# Nanobody changes against a DUF306 domain-containing protein

The target is a DUF306 domain-containing protein.

Target sequence: MKTIIFVMLFSVSALTACNMRKHDQSAQKLTGQWELNYITGPRIAFNGLYPNAKPIINFKENPEEINGNTSCNGFSCKLTIDGNKMTIAEPGPMTMRYCEGGGEKVFLDMLKKVNAYEVKENTLTMLQGDLPLMRFTKK

Starting nanobody, numbered sequentially rather than by an antibody scheme: QVQLQESGGGLVQAGGSLRLSCAASGNISEDYYFGWYRQAPGKEREFVAGIHRGKTVYADSVKGRFTISRDNAKNTVYLQMNSLKPEDTAVYYCAAADMRKFKAYWGQGTQVTVSS

Here is the predicted structure of the unmutated complex.
Amino acid sequence: MKTIIFVMLFSVSALTACNMRKHDQSAQKLTGQWELNYITGPRIAFNGLYPNAKPIINFKENPEEINGNTSCNGFSCKLTIDGNKMTIAEPGPMTMRYCEGGGEKVFLDMLKKVNAYEVKENTLTMLQGDLPLMRFTKK
Amino acid sequence: QVQLQESGGGLVQAGGSLRLSCAASGNISEDYYFGWYRQAPGKEREFVAGIHRGKTVYADSVKGRFTISRDNAKNTVYLQMNSLKPEDTAVYYCAAADMRKFKAYWGQGTQVTVSS
């Protein structure tokens, strides 16, 4: 049983690596640090929401989690990727320092709506269906 | 690199008070965030109070009863808990974070039990 599980993991990893390399190459474009430069929704201009620090998201290789900063507090969320589909879970415990303005809430609320993504060059777009919700530049 | 040690937990009757302490050691600056969090049995860990650069934030359930403070000379953060209720019963955790990095540190927790 243990030897079968170990051999199955290696064999499945080899065959899954071929299929997951197509999947991983799409997701590997996510690897790195991304800074927000566009967010849809509120009637407040981007520089009004984020006058100082901007939200940042970090992706590791083969990410099952993201971490970053909301412009104010640190966060981490579980991440699910399937092709171009992306789902971001509610964040776990966060720092909760005082934050001026509404930029943090707007950002976190928008992350909940994301169900797809697109990476082109150094631009990450997070979408809800066909609607671009947020755009990031790679740092 | 940062270590946190909570103390001051115990058993107290409803309406009573406790003061929790979180002694921090290691490479800590004045720009570190400190927070208190709690976890009751069968529930997820929840935010209680936070302090950063002298500014404080409280969960609605504890506003007016709990006070967070920091003694920079002792690298110690306190949680004064007054007017305690049975629903305050939980393990209380101290957390610290460098707000320029994505790294948080946690203590091991101290039990607070409020009897009716």

All structures and binding effects described here are predicted by computation, not measured.

Mutant 1. Ala97Tyr and Ala104Phe enlarge two residues in the nanobody's CDR3. Ala97 only grazes target Thr95, and Ala104 has no stable contact. The predicted effect is strongly positive, and this mutant becomes the parent for further changes. Tyr97 hydrogen-bonds to the backbone of target Gly68, both new rings lie against target Gly74 and Thr95, and Phe104 also reaches target Met94. Glycine leaves the backbone exposed, so the rings probably cover a surface that alanine cannot reach, though their separate contributions are unknown.

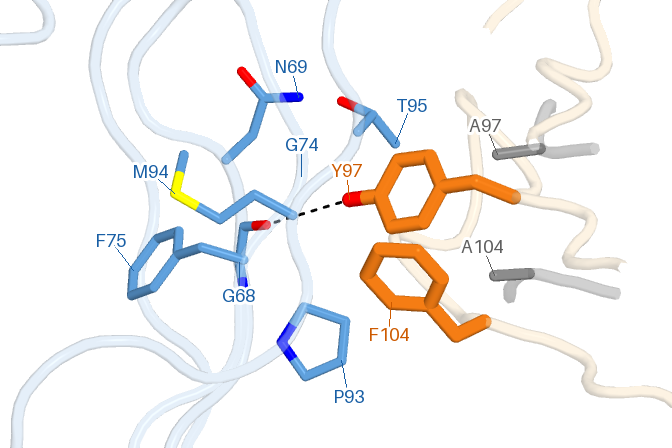
Ala97Tyr and Ala104Phe near target Gly68, Gly74, Met94 and Thr95, with old side chains gray, new ones orange and target residues blue. Only one of the repeated predictions is pictured each time, with dashes for its possible hydrogen bonds; the text follows the consensus of the predictions, so the two can differ.

Mutant 2. His52Gln in CDR2 is paired with Phe102Tyr in CDR3. His52 packs against and hydrogen-bonds to target Arg97, while Phe102 rests on target Ile56, Gly68 and Asn69. Together they have a negative predicted effect, and the parent stays. Tyr102 keeps the old contacts and adds target Gln33, but Gln52 hardly reaches the arginine, which makes it the likelier source of the loss.

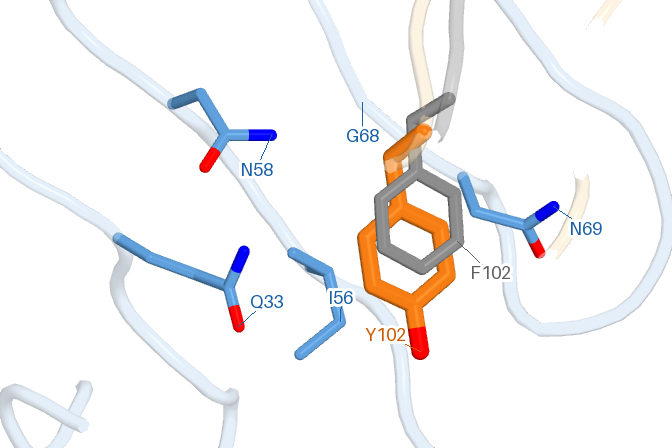
Phe102Tyr beside target Gln33, Ile56, Gly68 and Asn69.

Mutant 3. This mutant combines Tyr33Gly in CDR1 with His52Gln and Val57Glu in CDR2. All three original residues touch target Arg97, and Tyr33 also covers target Thr95 and Met96, hydrogen-bonding to the latter's backbone. The predicted effect is strongly negative, so none is kept. No reliable binding pose emerges. Removing the tyrosine ring plausibly empties an important part of the interface, but the other changes may contribute.

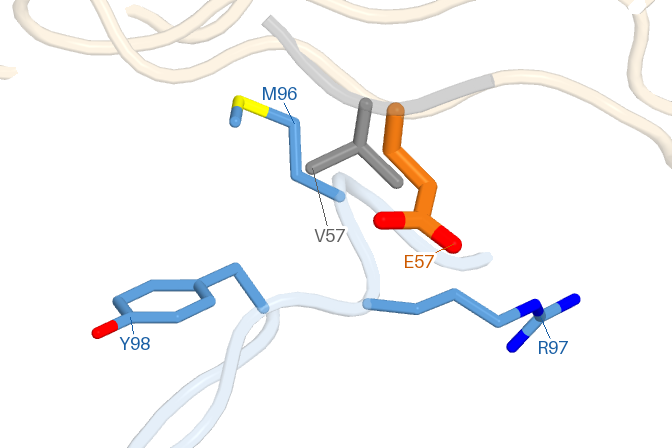
Val57Glu near target Met96, Arg97 and Tyr98.

Mutant 4. Val57Asp accompanies Phe102Tyr. Val57 leans on target Arg97, and Phe102 on target Ile56, Gly68 and Asn69. The predicted effect is neutral, leaving the parent in place. Asp57 sits against target Met96, Tyr102 again adds target Gln33, and binder Tyr97 gains a hydrogen bond to target Asn69. Binder His52, however, loses its bond to target Arg97, so gains and losses may cancel.

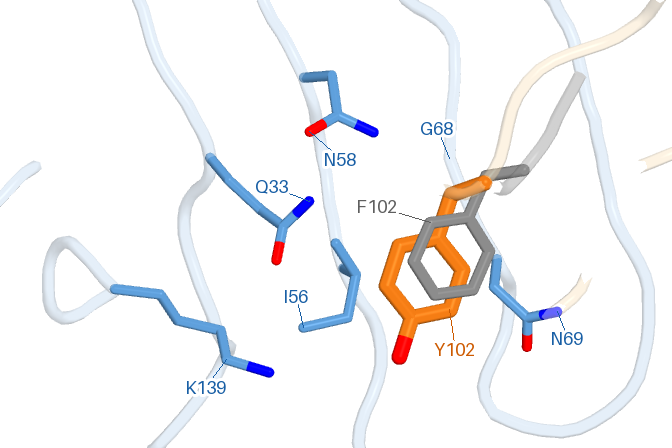
Phe102Tyr among target Gln33, Ile56, Asn58, Gly68 and Asn69.

Mutant 5. Lys101Ser, Phe102Tyr and Lys103Glu alter consecutive CDR3 residues. Neither lysine holds a steady contact, while Phe102 occupies its patch around target Ile56. Here the predicted effect is positive, and all three changes enter the parent. Glu103 forms a salt bridge with target Lys60, Ser101 brushes target Gln33 and Asn58, and Tyr102 reaches Gln33 as well. Shedding positive charge near a target lysine is a reasonable explanation, although no single change can take the credit.

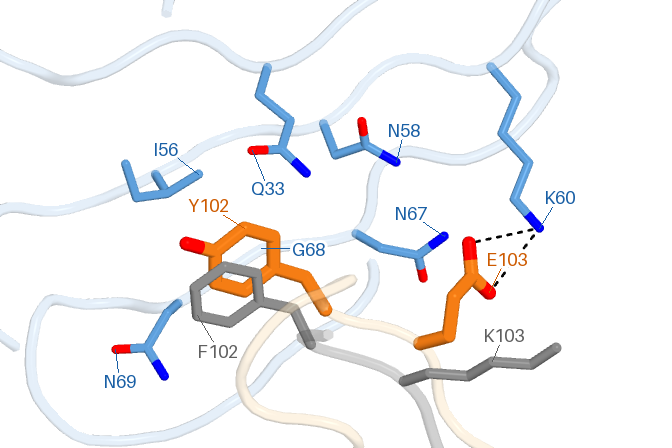
Phe102Tyr and Lys103Glu near target Gln33, Ile56, Asn58, Lys60 and Asn67.

Mutant 6. Tyr97Gly, Met99Asp and Glu103Tyr all fall in CDR3. Tyr97 bonds to the backbone of target Gly68 and covers target Gly74 and Thr95, Met99 touches target Arg97, and Glu103 pairs with target Lys60. The parent is retained, because the predicted effect is strongly negative. The complex has no dependable pose, perhaps because an aromatic anchor and the salt bridge are removed together.

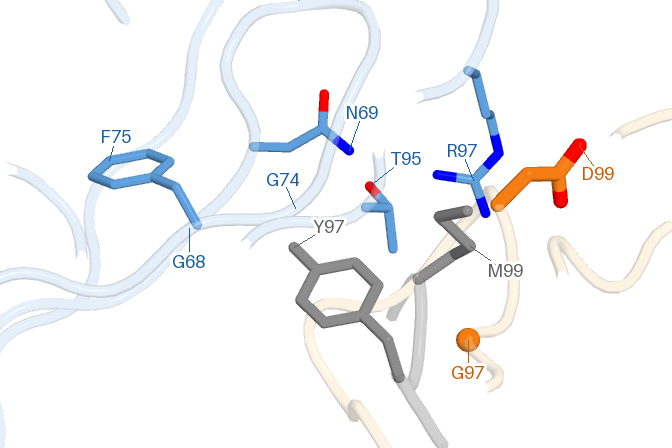
Tyr97Gly and Met99Asp near target Gly68, Gly74, Thr95 and Arg97.

Mutant 7. The changes are Val57Ala, Tyr102Phe and Phe104Ala. In this parent, Val57 touches target Met96, Tyr102 spans target Gln33, Ile56, Gly68 and Asn69, and Phe104 covers target Gly74, Phe75, Ser76, Met94 and Thr95. Their predicted effect is strongly negative, and they are dropped. The nanobody cannot be placed with confidence. Earlier designs tolerate Phe102, so suspicion falls mainly on losing the broad Phe104 contact, though that change is not tested alone.

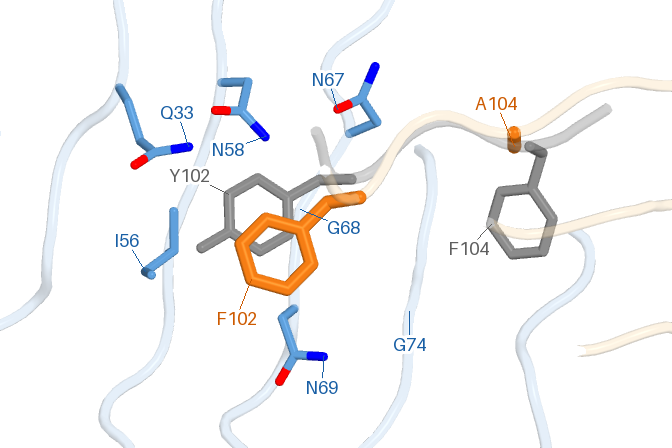
Tyr102Phe and Phe104Ala near target Gln33, Ile56, Gly68, Asn69 and Gly74.

Mutant 8. His52Gln is made by itself, replacing the ring that packs against and hydrogen-bonds to target Arg97. Its predicted effect is negative, so the parent is unchanged. Gln52 keeps a hydrogen bond but not the packing, and binder Met99 also loses touch with the arginine. With valine at binder position 57, the flat histidine ring appears to suit this spot better than a flexible amide.

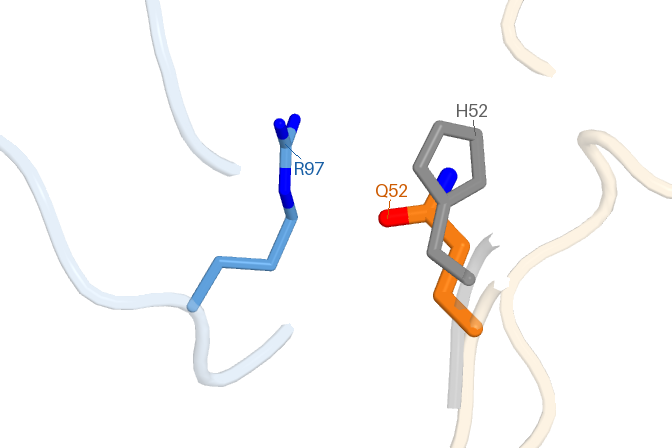
His52Gln beside target Arg97.

Mutant 9. His52Gln is now combined with Val57Asp. In the parent, His52 engages target Arg97 and Val57 touches target Met96. The pair has a positive predicted effect and is carried forward. Gln52 bonds to target Arg97, Asp57 lies against target Met96, and binder Phe104 gains target Pro93. Only Asp57 separates this from mutant 8, so it helps alongside Gln52, despite the neutral result when it accompanied Phe102Tyr with His52 present. Its charge may complement the nearby arginine, but no salt bridge appears, and the contacts do not fully explain the gain.

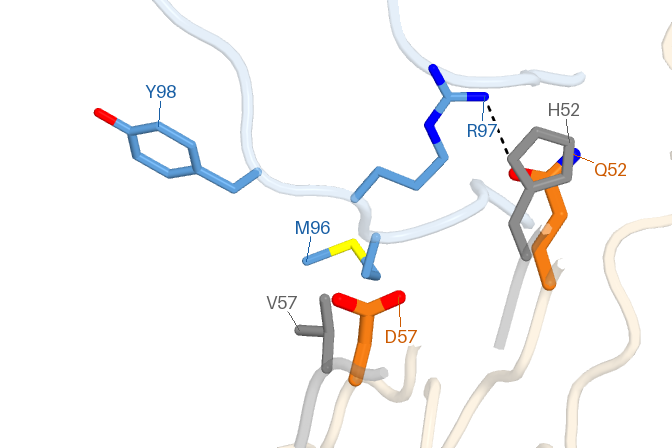
Val57Asp and His52Gln near target Met96, Arg97 and Tyr98.

Mutant 10. Tyr33Phe removes just a hydroxyl from CDR1. Tyr33 rests on target Thr95 and Arg97 and hydrogen-bonds to the backbone of target Met96. The predicted effect is strongly negative, and the parent keeps its tyrosine. Phe33 retains only the Thr95 contact. The hydroxyl probably helps seat the ring against this target loop, where exposed backbone offers polar partners.

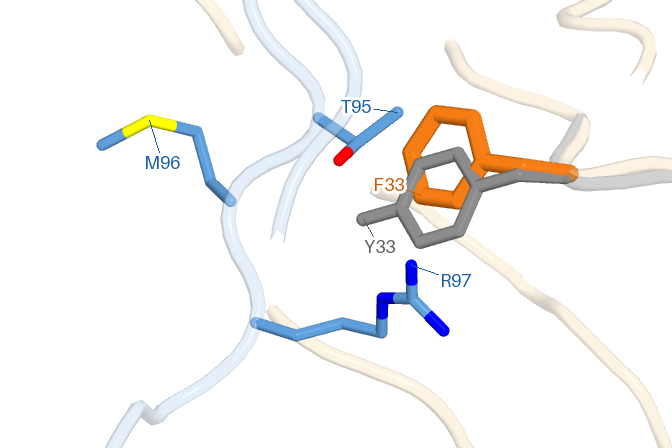
Tyr33Phe beside target Thr95, Met96 and Arg97.

Mutant 11. Asp31Ile replaces a CDR1 residue that has no lasting contact with the target. The predicted effect is positive, making this the new parent. Ile31 makes no steady contact either, so local contacts do not explain the result. Elsewhere, binder Gln52 gains packing and a hydrogen bond to the backbone of target Met96, while binder Tyr33 loses its own bond there. Framework Tyr37 trades a bond to target Met94 for contact with target Pro93. An indirect shift in the pose may be responsible, and the particular bond made by Tyr33 seems replaceable.

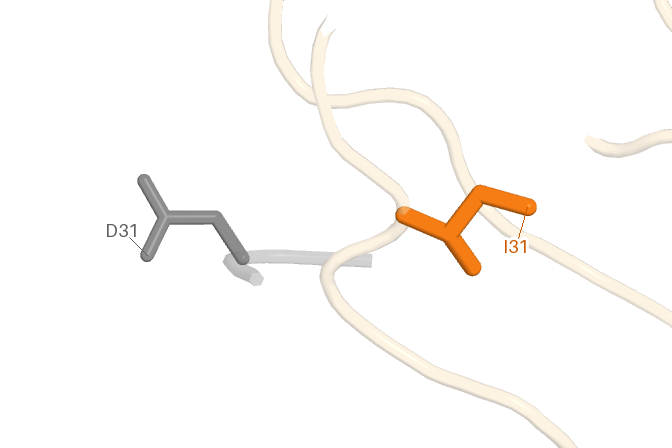
Asp31Ile, with the old binder laid onto the new pose and no target residue close enough to be drawn.

Mutant 12. Asp57Gln is made with Phe104Met. Asp57 touches target Met96, while Phe104 covers target Gly74, Phe75, Ser76, Pro93 and Met94 and bonds through its backbone to target Asn67. A strongly negative predicted effect leaves the parent standing. Met104 touches only target Met94 and Thr95, Gln57 merely skims target Met96 and Tyr98, and binder Tyr33 and Gln52 both lose their hold on Met96. A flexible chain is probably a poor substitute for a flat ring across the target strand, but the CDR2 change may also matter.

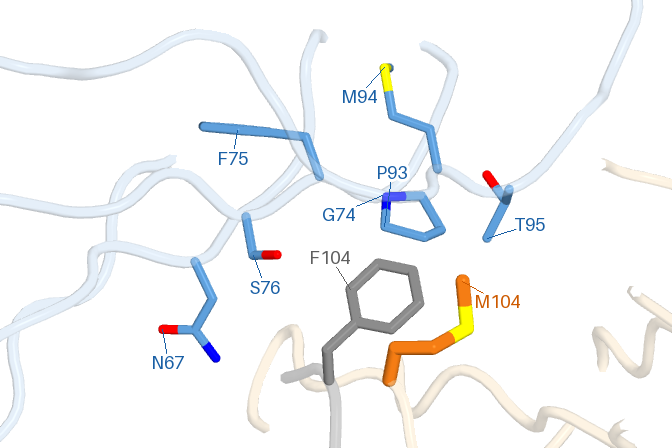
Phe104Met near target Asn67, Gly74, Phe75, Ser76, Pro93, Met94 and Thr95.

Mutant 13. Tyr33Arg comes with Glu103Ser. Tyr33 lies on target Thr95 and Met96, and Glu103 now hydrogen-bonds to target Asn58 and Asn67. The predicted effect is negative, and neither is adopted. Arg33 preserves the packing and bonds to the backbone of target Met94, whereas Ser103 keeps the Asn58 bond but loses the one to Asn67. Serine may be too short to bridge both asparagines, and arginine may only partly replace tyrosine.

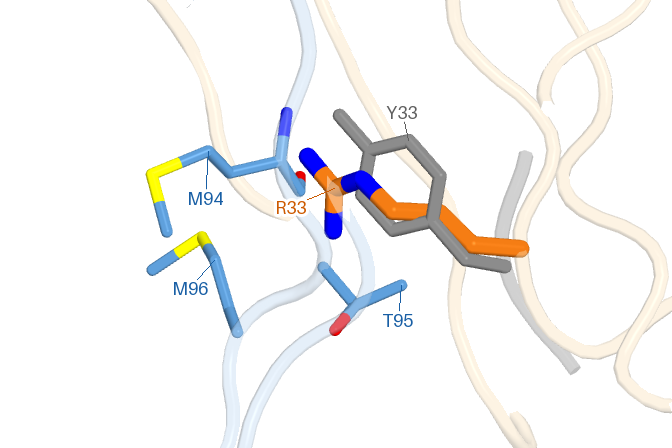
Tyr33Arg beside target Met94, Thr95 and Met96.

Mutant 14. Tyr33Phe and Tyr97Pro replace two tyrosines that meet at target Thr95. Tyr33 also touches target Met96, while Tyr97 covers target Gly74 and bonds to the backbone of target Gly68. For this pair the predicted effect is strongly negative, and the parent holds. No credible pose is found. Phe33 was already costly alone, and proline probably adds to the damage by removing an aromatic ring and constraining CDR3.

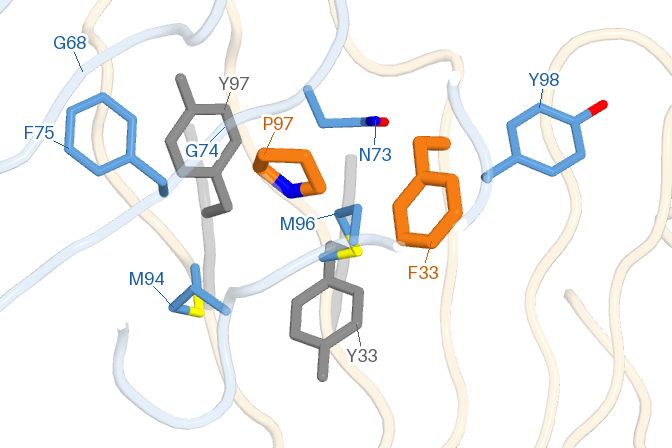
Tyr97Pro and Tyr33Phe near target Gly68, Gly74, Phe75, Met94 and Met96.

Mutant 15. Tyr33Lys, Gly50Ala and Glu103Ile change all three CDRs. Tyr33 contacts target Thr95 and Met96, Gly50 just reaches that methionine, and Glu103 bonds to target Asn58 and Asn67. The predicted effect is strongly negative, so these are set aside. The pose is too uncertain to read contacts from. Lysine lacks the ring, isoleucine cannot make glutamate's hydrogen bonds, and alanine might crowd the methionine; any of these could contribute.

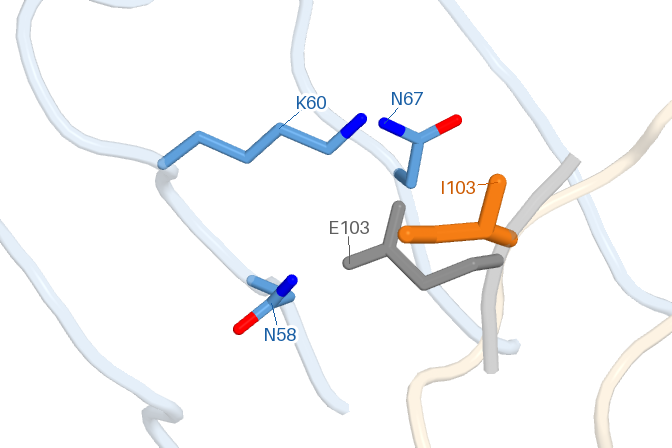
Glu103Ile near target Asn58, Lys60 and Asn67.

The best design is mutant 11, which carries Asp31Ile, His52Gln, Val57Asp, Ala97Tyr, Lys101Ser, Phe102Tyr, Lys103Glu and Ala104Phe. Its interface is modelled with confidence, and its predicted binding is far better than that of the starting nanobody.

Final sequence: QVQLQESGGGLVQAGGSLRLSCAASGNISEIYYFGWYRQAPGKEREFVAGIQRGKTDYADSVKGRFTISRDNAKNTVYLQMNSLKPEDTAVYYCAAYDMRSYEFYWGQGTQVTVSS

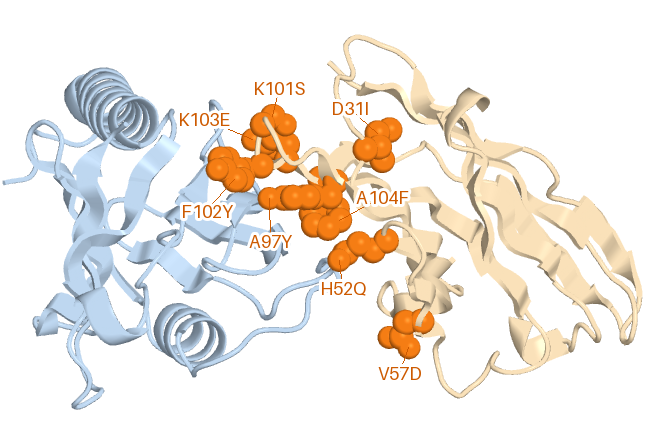
The whole final complex, with the target pale blue, the binder pale orange and side chains that differ from the start as orange spheres.

Against this target, the predictions favor aromatic CDR3 residues laid across the exposed strands. Binder Tyr97 covers target Gly74 and bonds to Gly68, Phe104 spans target Gly74 to Ser76 along with Pro93 and Met94, and Tyr102 sits by target Ile56, where phenylalanine is also tolerated. Beside these rings, they favor a small polar residue at binder position 101 and glutamate at 103, facing target Asn58, Lys60 and Asn67. The backbone of binder residues 101, 102 and 104 adds hydrogen bonds along this edge.

At the target loop around Thr95 and Met96, the predictions favor tyrosine at binder position 33, with Gln52 and Asp57 taken as a pair. Ile31 is also preferred, for reasons that remain unclear. They argue against replacing Tyr33, even with phenylalanine, and against introducing Gln52 while keeping Val57. Every mutant that removes the ring at binder position 97 or 104, or replaces Glu103, also has weaker predicted binding, although each carries other changes too.